The target is a HicB family antitoxin from a streptococcal type II toxin-antitoxin system: MKKHYPAIISYDNEDKRYYADFPDFKGSVFTDGETYEEILTRAESVLKLMVLEYLETGRELPEPEFSNKAQDGETVVSVGVWLTPLQDKAAQQIVRKNTSLPRWLATEAADAGYNFSEVLRFALLEKLGYSLQEGQYHKAEPAKVNK

Our starting design, an 85-residue minibinder, is: NEEKELIKEFRKTIRSPEMVEILQEKFKDVFKKHKDPKKAIKEFIDKFMKEYGFDKIEDEEIKKAIKRALKGAGRYFAREIIREQ

The site is mostly a set of target strands carrying Tyr19, Phe30 and the acidic Asp12, Asp21 and Asp32, with the Lys26 to Ser28 loop alongside. The binder meets it with helix 1, through Ile14 and Arg15, and helix 4, from Arg68 to Arg83. Every structure and binding effect here is a prediction, and none has been measured.

We begin with Y76V. The binder's Tyr76 rests against the target's Lys26 and Gly27. Per the model, binding moves downward from the start. The pose shifts, and valine touches the target's Asp21 and Gly27 but misses Lys26, probably being too short to cover the loop.

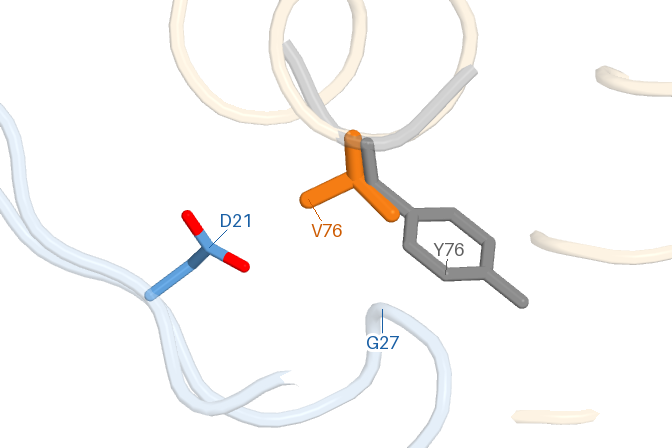
Y76V near target Asp21 and Gly27, with the old side chain gray, the new one orange and the target blue. Here and below, any dashes link polar atoms that lie close in one sampled model; the text follows the consensus of the predictions, so the two can differ.

The next trial pairs Y76H with R79W. The binder's Arg79 lies against target Ile8 and forms a salt bridge with Asp21. Predicted binding is judged far worse, and no reliable pose emerges. Losing that charge pair may matter, but the two changes can't be separated.

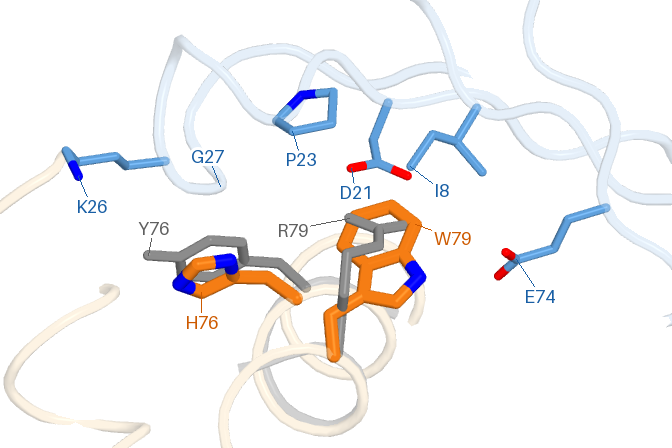
R79W and Y76H overlaid on the earlier pose, near target Ile8, Asp21 and Lys26.

Now take K71Q, Y76F and R79L. The third position here, the binder's Lys71, lies on target Tyr19 and pairs with Asp12 and Asp15. All told, this variant is expected to bind far more weakly. It has no dependable placement, perhaps because two positive charges facing target acids disappear together.

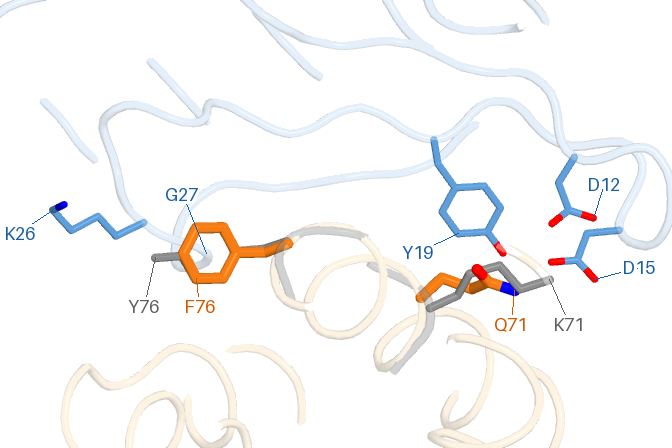
K71Q and Y76F overlaid on the earlier pose, near target Asp12, Asp15 and Lys26.

K71S alters that lysine alone. The variant shows sharply reduced predicted binding. Serine still touches target Tyr19 but forms neither salt bridge, and in the shifted pose the binder's Arg75 loses its bonds to Ile8, Ser10 and Asp21. Lysine's reach and charge seem to help position the helix.

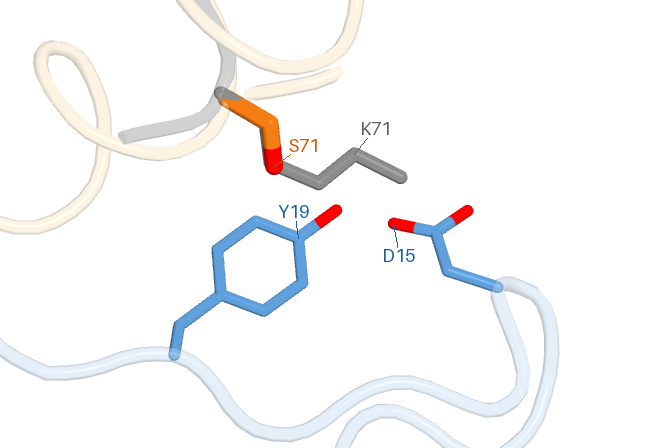
K71S beside target Asp15 and Tyr19.

Over on helix 1, we try R15Y. Arg15 leans on the target's Ser28 and Phe30 and hydrogen-bonds to the Phe30 backbone. Modelled binding drops. Tyrosine keeps both neighbors but loses the bond, and the binder shifts, so a rigid ring may fit less well than a flexible chain.

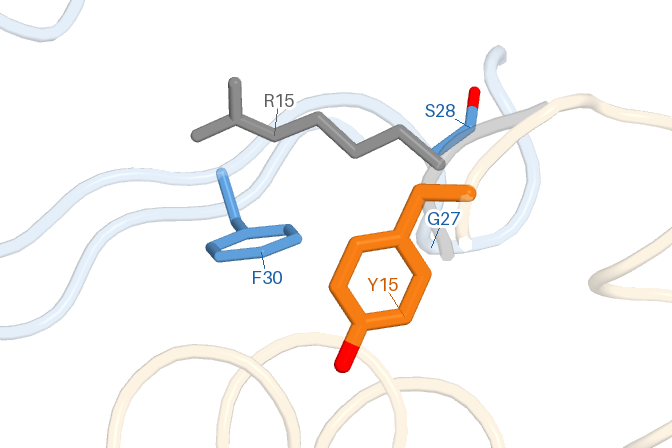
R15Y beside target Gly27, Ser28 and Phe30.

Next come I14W, K71R and G72D. The binder's Ile14 sits on target Phe30, Lys71 holds its aspartates, and Gly72 grazes Tyr19 and Phe30. Against the start, predicted binding is much worse, with no convincing pose. Added bulk or an acid beside those rings could be responsible.

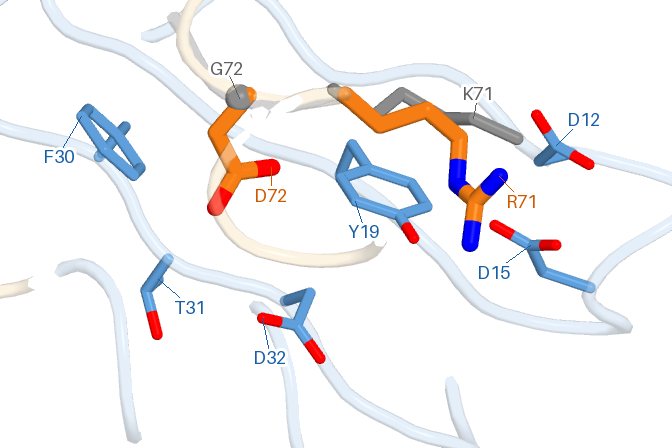
K71R and G72D overlaid on the earlier pose, near target Asp12, Tyr19 and Phe30.

Y76Q returns us to the tyrosine on the target's Lys26 and Gly27. The variant is predicted to bind far more weakly. Like valine, glutamine touches Asp21 and Gly27 in a shifted pose and misses Lys26. The loop apparently prefers tyrosine's broad ring.

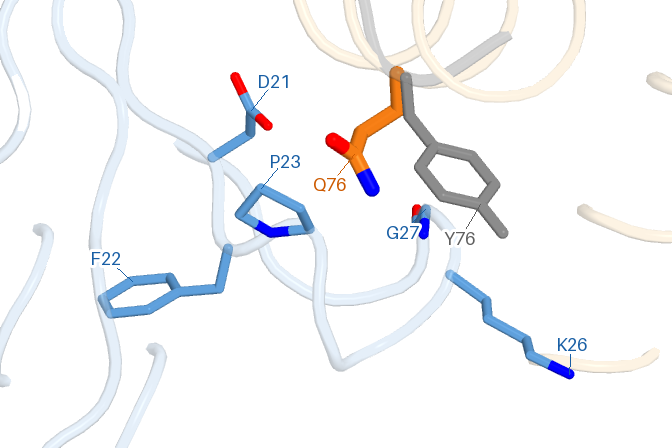
Y76Q near target Asp21, Lys26 and Gly27.

With A73Q, we change a binder alanine that only brushes target Phe30. The variant shows improved predicted binding and becomes the current lead. Glutamine lies against Phe30 and hydrogen-bonds to the Gly27 backbone, likely using space that alanine left empty. The binder's Tyr76 also gains target Pro23, and Arg79 pairs with Glu74.

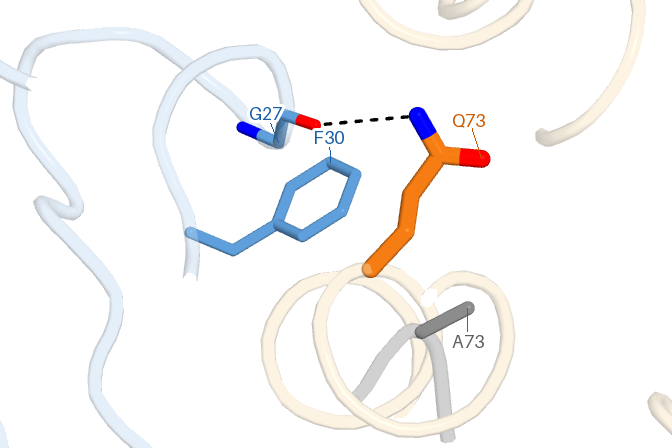
A73Q beside target Gly27 and Phe30.

Onto that go G72A and R83N. The binder's Gly72 skims target Tyr19, Asp21 and Phe30, while Arg83 hardly reaches Lys69. Per the model, binding moves upward, and both changes carry forward. Alanine settles on Phe30, and asparagine hydrogen-bonds to the target's Gln71. A methyl can both fill a small gap and steady a helix.

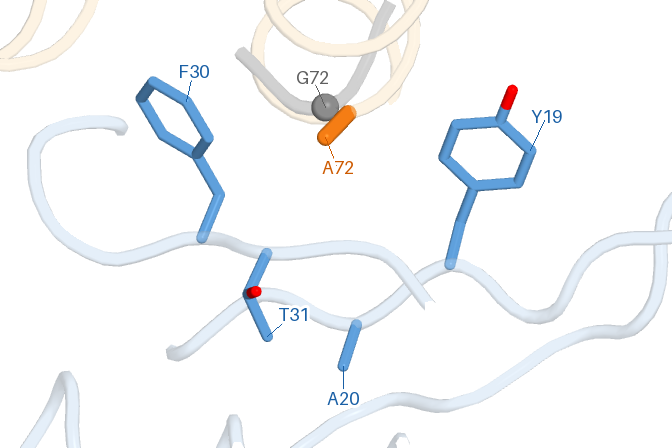
G72A near target Tyr19 and Phe30.

N83R restores arginine in place of the asparagine bonded to target Gln71. Predicted binding is judged equivalent, so the current lead stays. Arginine scarcely touches Gln71, which suggests that the bond adds little and that G72A supplied most of the previous gain.

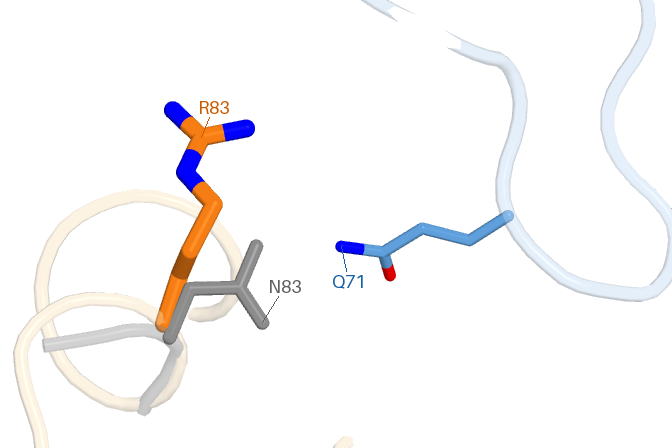
N83R beside target Gln71.

We try R15Y on the current lead, where Arg15 also reaches target Met50, alongside Ser28 and Phe30. Overall, expected binding is far weaker. Tyrosine misses Met50 and the Phe30 backbone bond. As the pose shifts, the binder's Ile14 leaves Phe30 and Gln73 releases Gly27, again suggesting an awkward fit for the ring.

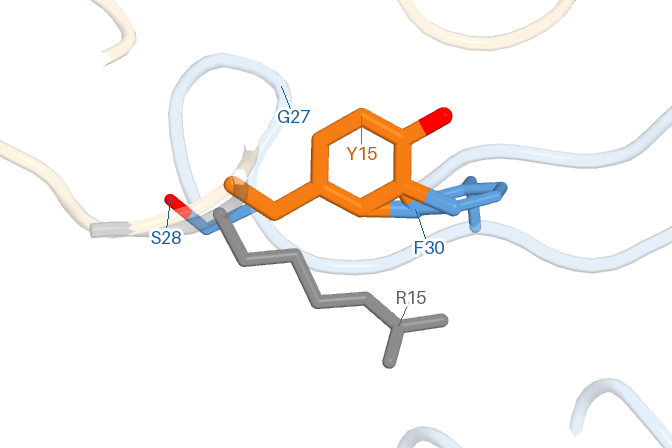
R15Y near target Ser28 and Phe30.

Then R15Y joins R68Q and R79M. The binder's Arg68 touches target Arg17, Tyr19 and Asp32, while Arg79 pairs with Asp21 and Glu74. The variant shows greatly reduced predicted binding and no trustworthy pose. R15Y was already costly alone, so we learn little about the other two.

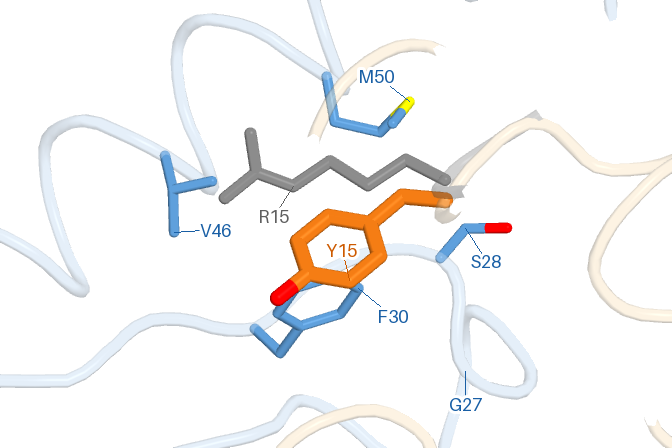
R15Y overlaid on the earlier pose, near target Ser28, Phe30 and Met50.

Consider I14W with Y76Q, replacing the isoleucine on target Phe30 and the tyrosine over Pro23, Lys26 and Gly27. Modelled binding falls steeply. Tryptophan finds no lasting contact, and glutamine keeps Lys26 and Gly27 but loses Pro23. Both patches probably fit less snugly.

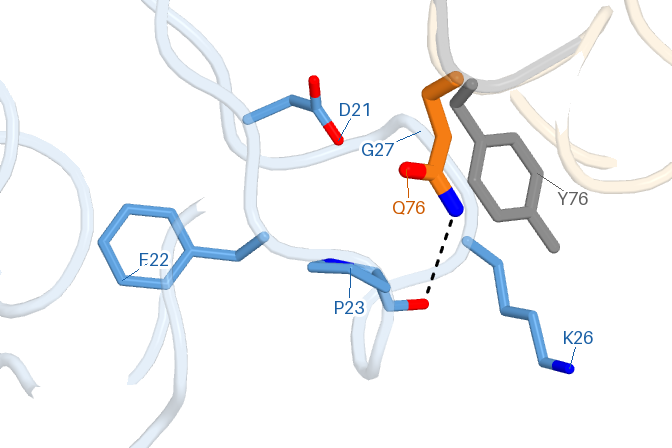
Y76Q near target Pro23, Lys26 and Gly27.

R15K, K71E and Y76F change the binder's contacts with target Phe30, the Asp12 and Asp15 pair, and the loop, respectively. Compared with the current lead, predicted binding is far worse. Lysine and phenylalanine keep most of the old contacts, but the pose shifts and glutamate faces two acids. Repulsion is the likeliest cause, though it isn't isolated.

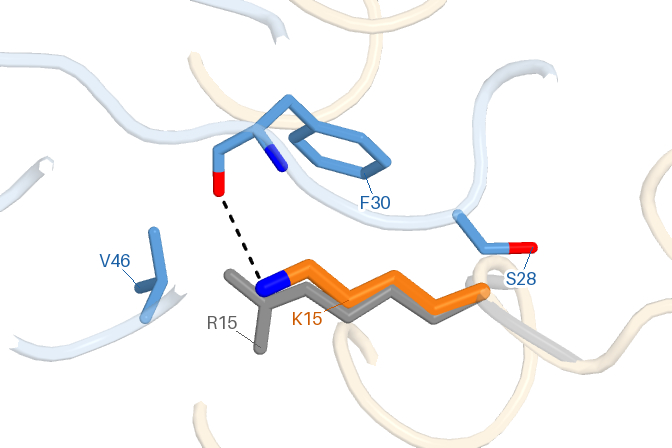
R15K beside target Ser28 and Phe30.

Now I14L, R68H and R75I. The binder's Ile14 touches target Phe30, and Arg68 sits near the like-charged Arg17. Arg75 lies on Tyr19 and Ala20 and bonds to Ile8, Ser10, Asp21 and Glu74. All told, this variant is predicted to bind more strongly, and it becomes the current lead.

Leucine keeps Phe30, histidine hydrogen-bonds to Arg17, and isoleucine rests on Tyr19. Arg75's polar network is gone, as are the binder's Arg15 hydrogen bonds. Relief of repulsion and nonpolar packing may outweigh those losses, but no single change can claim the credit.

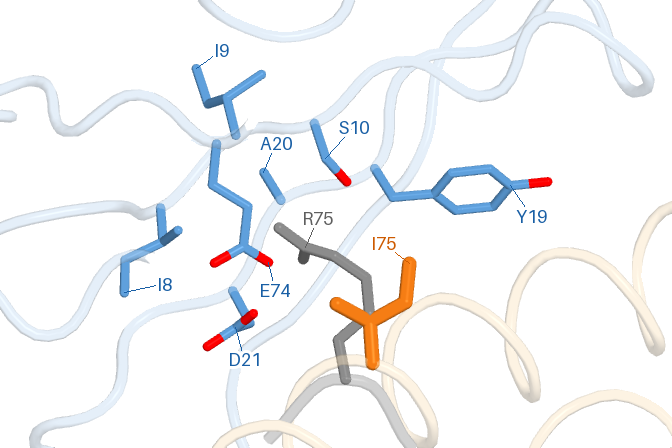
R75I near target Ser10, Tyr19 and Asp21.

R11N replaces a binder arginine that pairs with target Asp32 but lies close to Arg42. The variant shows essentially unchanged predicted binding and isn't kept. Asparagine makes no persistent contact, so the lost attraction and lost repulsion may cancel.

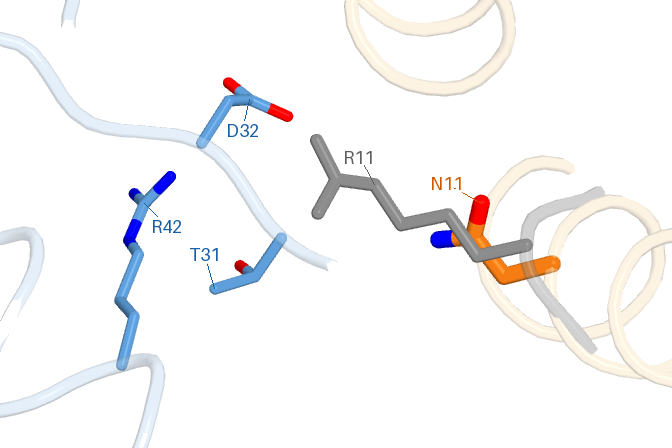
R11N near target Asp32 and Arg42.

Next are R15F, Y76Q and N83D. The binder's Arg15 touches target Ser28, Phe30 and Met50, Tyr76 covers the loop, and Asn83 bonds to Lys69 and Gln71. Per the model, binding moves sharply downward. The pose shifts, phenylalanine retains only Phe30, glutamine loses Pro23 and Lys26, and aspartate forms neither bond. This fits the earlier sensitivity at binder positions 15 and 76.

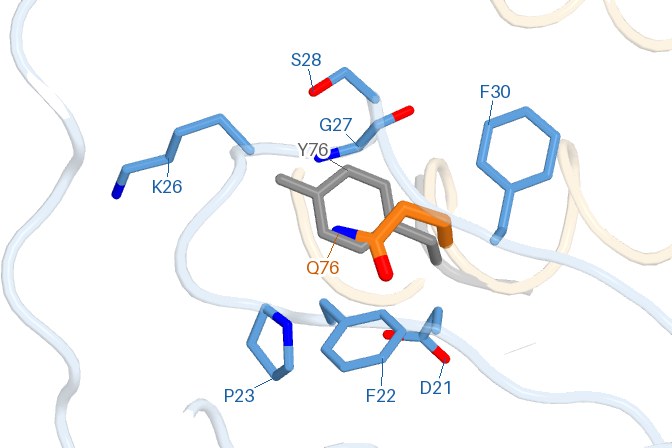
Y76Q near target Asp21, Gly27 and Phe30.

K71T, Q73M and Y76H replace the lysine on the target's aspartates, the glutamine bonded to Gly27, and the tyrosine on the loop. Predicted binding is judged worse. Threonine and methionine still touch target Tyr19 and Phe30, respectively, but lose the polar links. Histidine's new hydrogen bonds to Asp21 and Gly27 apparently don't compensate.

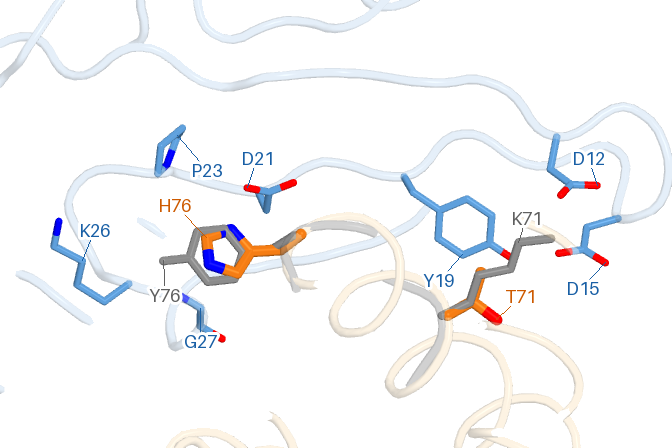
Y76H and K71T near target Asp12, Tyr19, Asp21 and Gly27.

L23N and A69G change a helix 2 leucine with no regular target contact and an alanine grazing target Phe30 and Asp32. The variant is expected to bind about the same, so the current lead stands. Asparagine stays clear of the target and glycine just brushes Phe30, suggesting that both positions are peripheral.

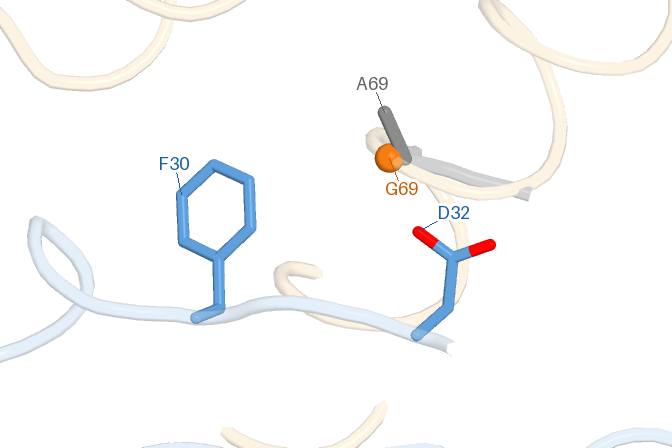
A69G near target Phe30 and Asp32.

The best design overall carries I14L, R68H, G72A, Q73 from A73Q, R75I and R83N. It has a confidently modelled interface and is predicted to bind far better than the start: NEEKELIKEFRKTLRSPEMVEILQEKFKDVFKKHKDPKKAIKEFIDKFMKEYGFDKIEDEEIKKAIKHALKAQGIYFAREIINEQ

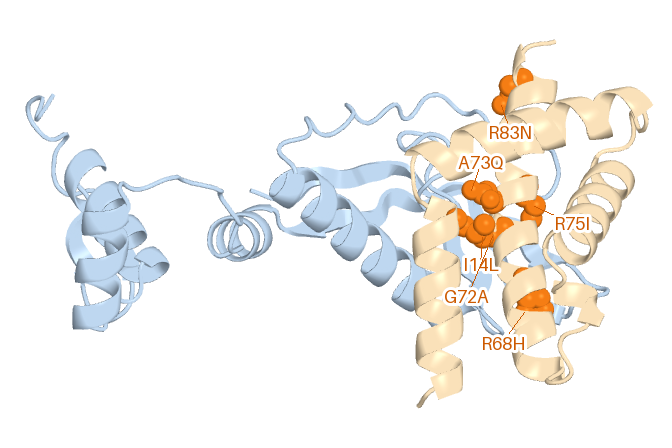
The final complex, with the target pale blue, the binder pale orange and changed side chains as orange spheres.

So what does this target want? The predictions favor close packing around its Phe30, from an aliphatic residue at binder position 14, arginine at 15, alanine at 72, and glutamine at 73, which also reaches the Gly27 backbone. They favor lysine at 71 for the target's Asp12 and Asp15, and tyrosine at 76 across its loop.

Arginine at binder position 79 suits target Asp21 and Glu74, although it was never changed alone. Histidine at 68 beside target Arg17 and isoleucine at 75 on Tyr19 are supported only as a package with Leu14. Binder positions 11, 23, 69 and 83 look tolerant.

The predictions argue against aromatic rings at binder position 15, trading away the ring at 76, and removing or reversing the charge at 71. Tryptophan at 14 and aspartate at 72 look risky too, though each appeared only alongside other changes.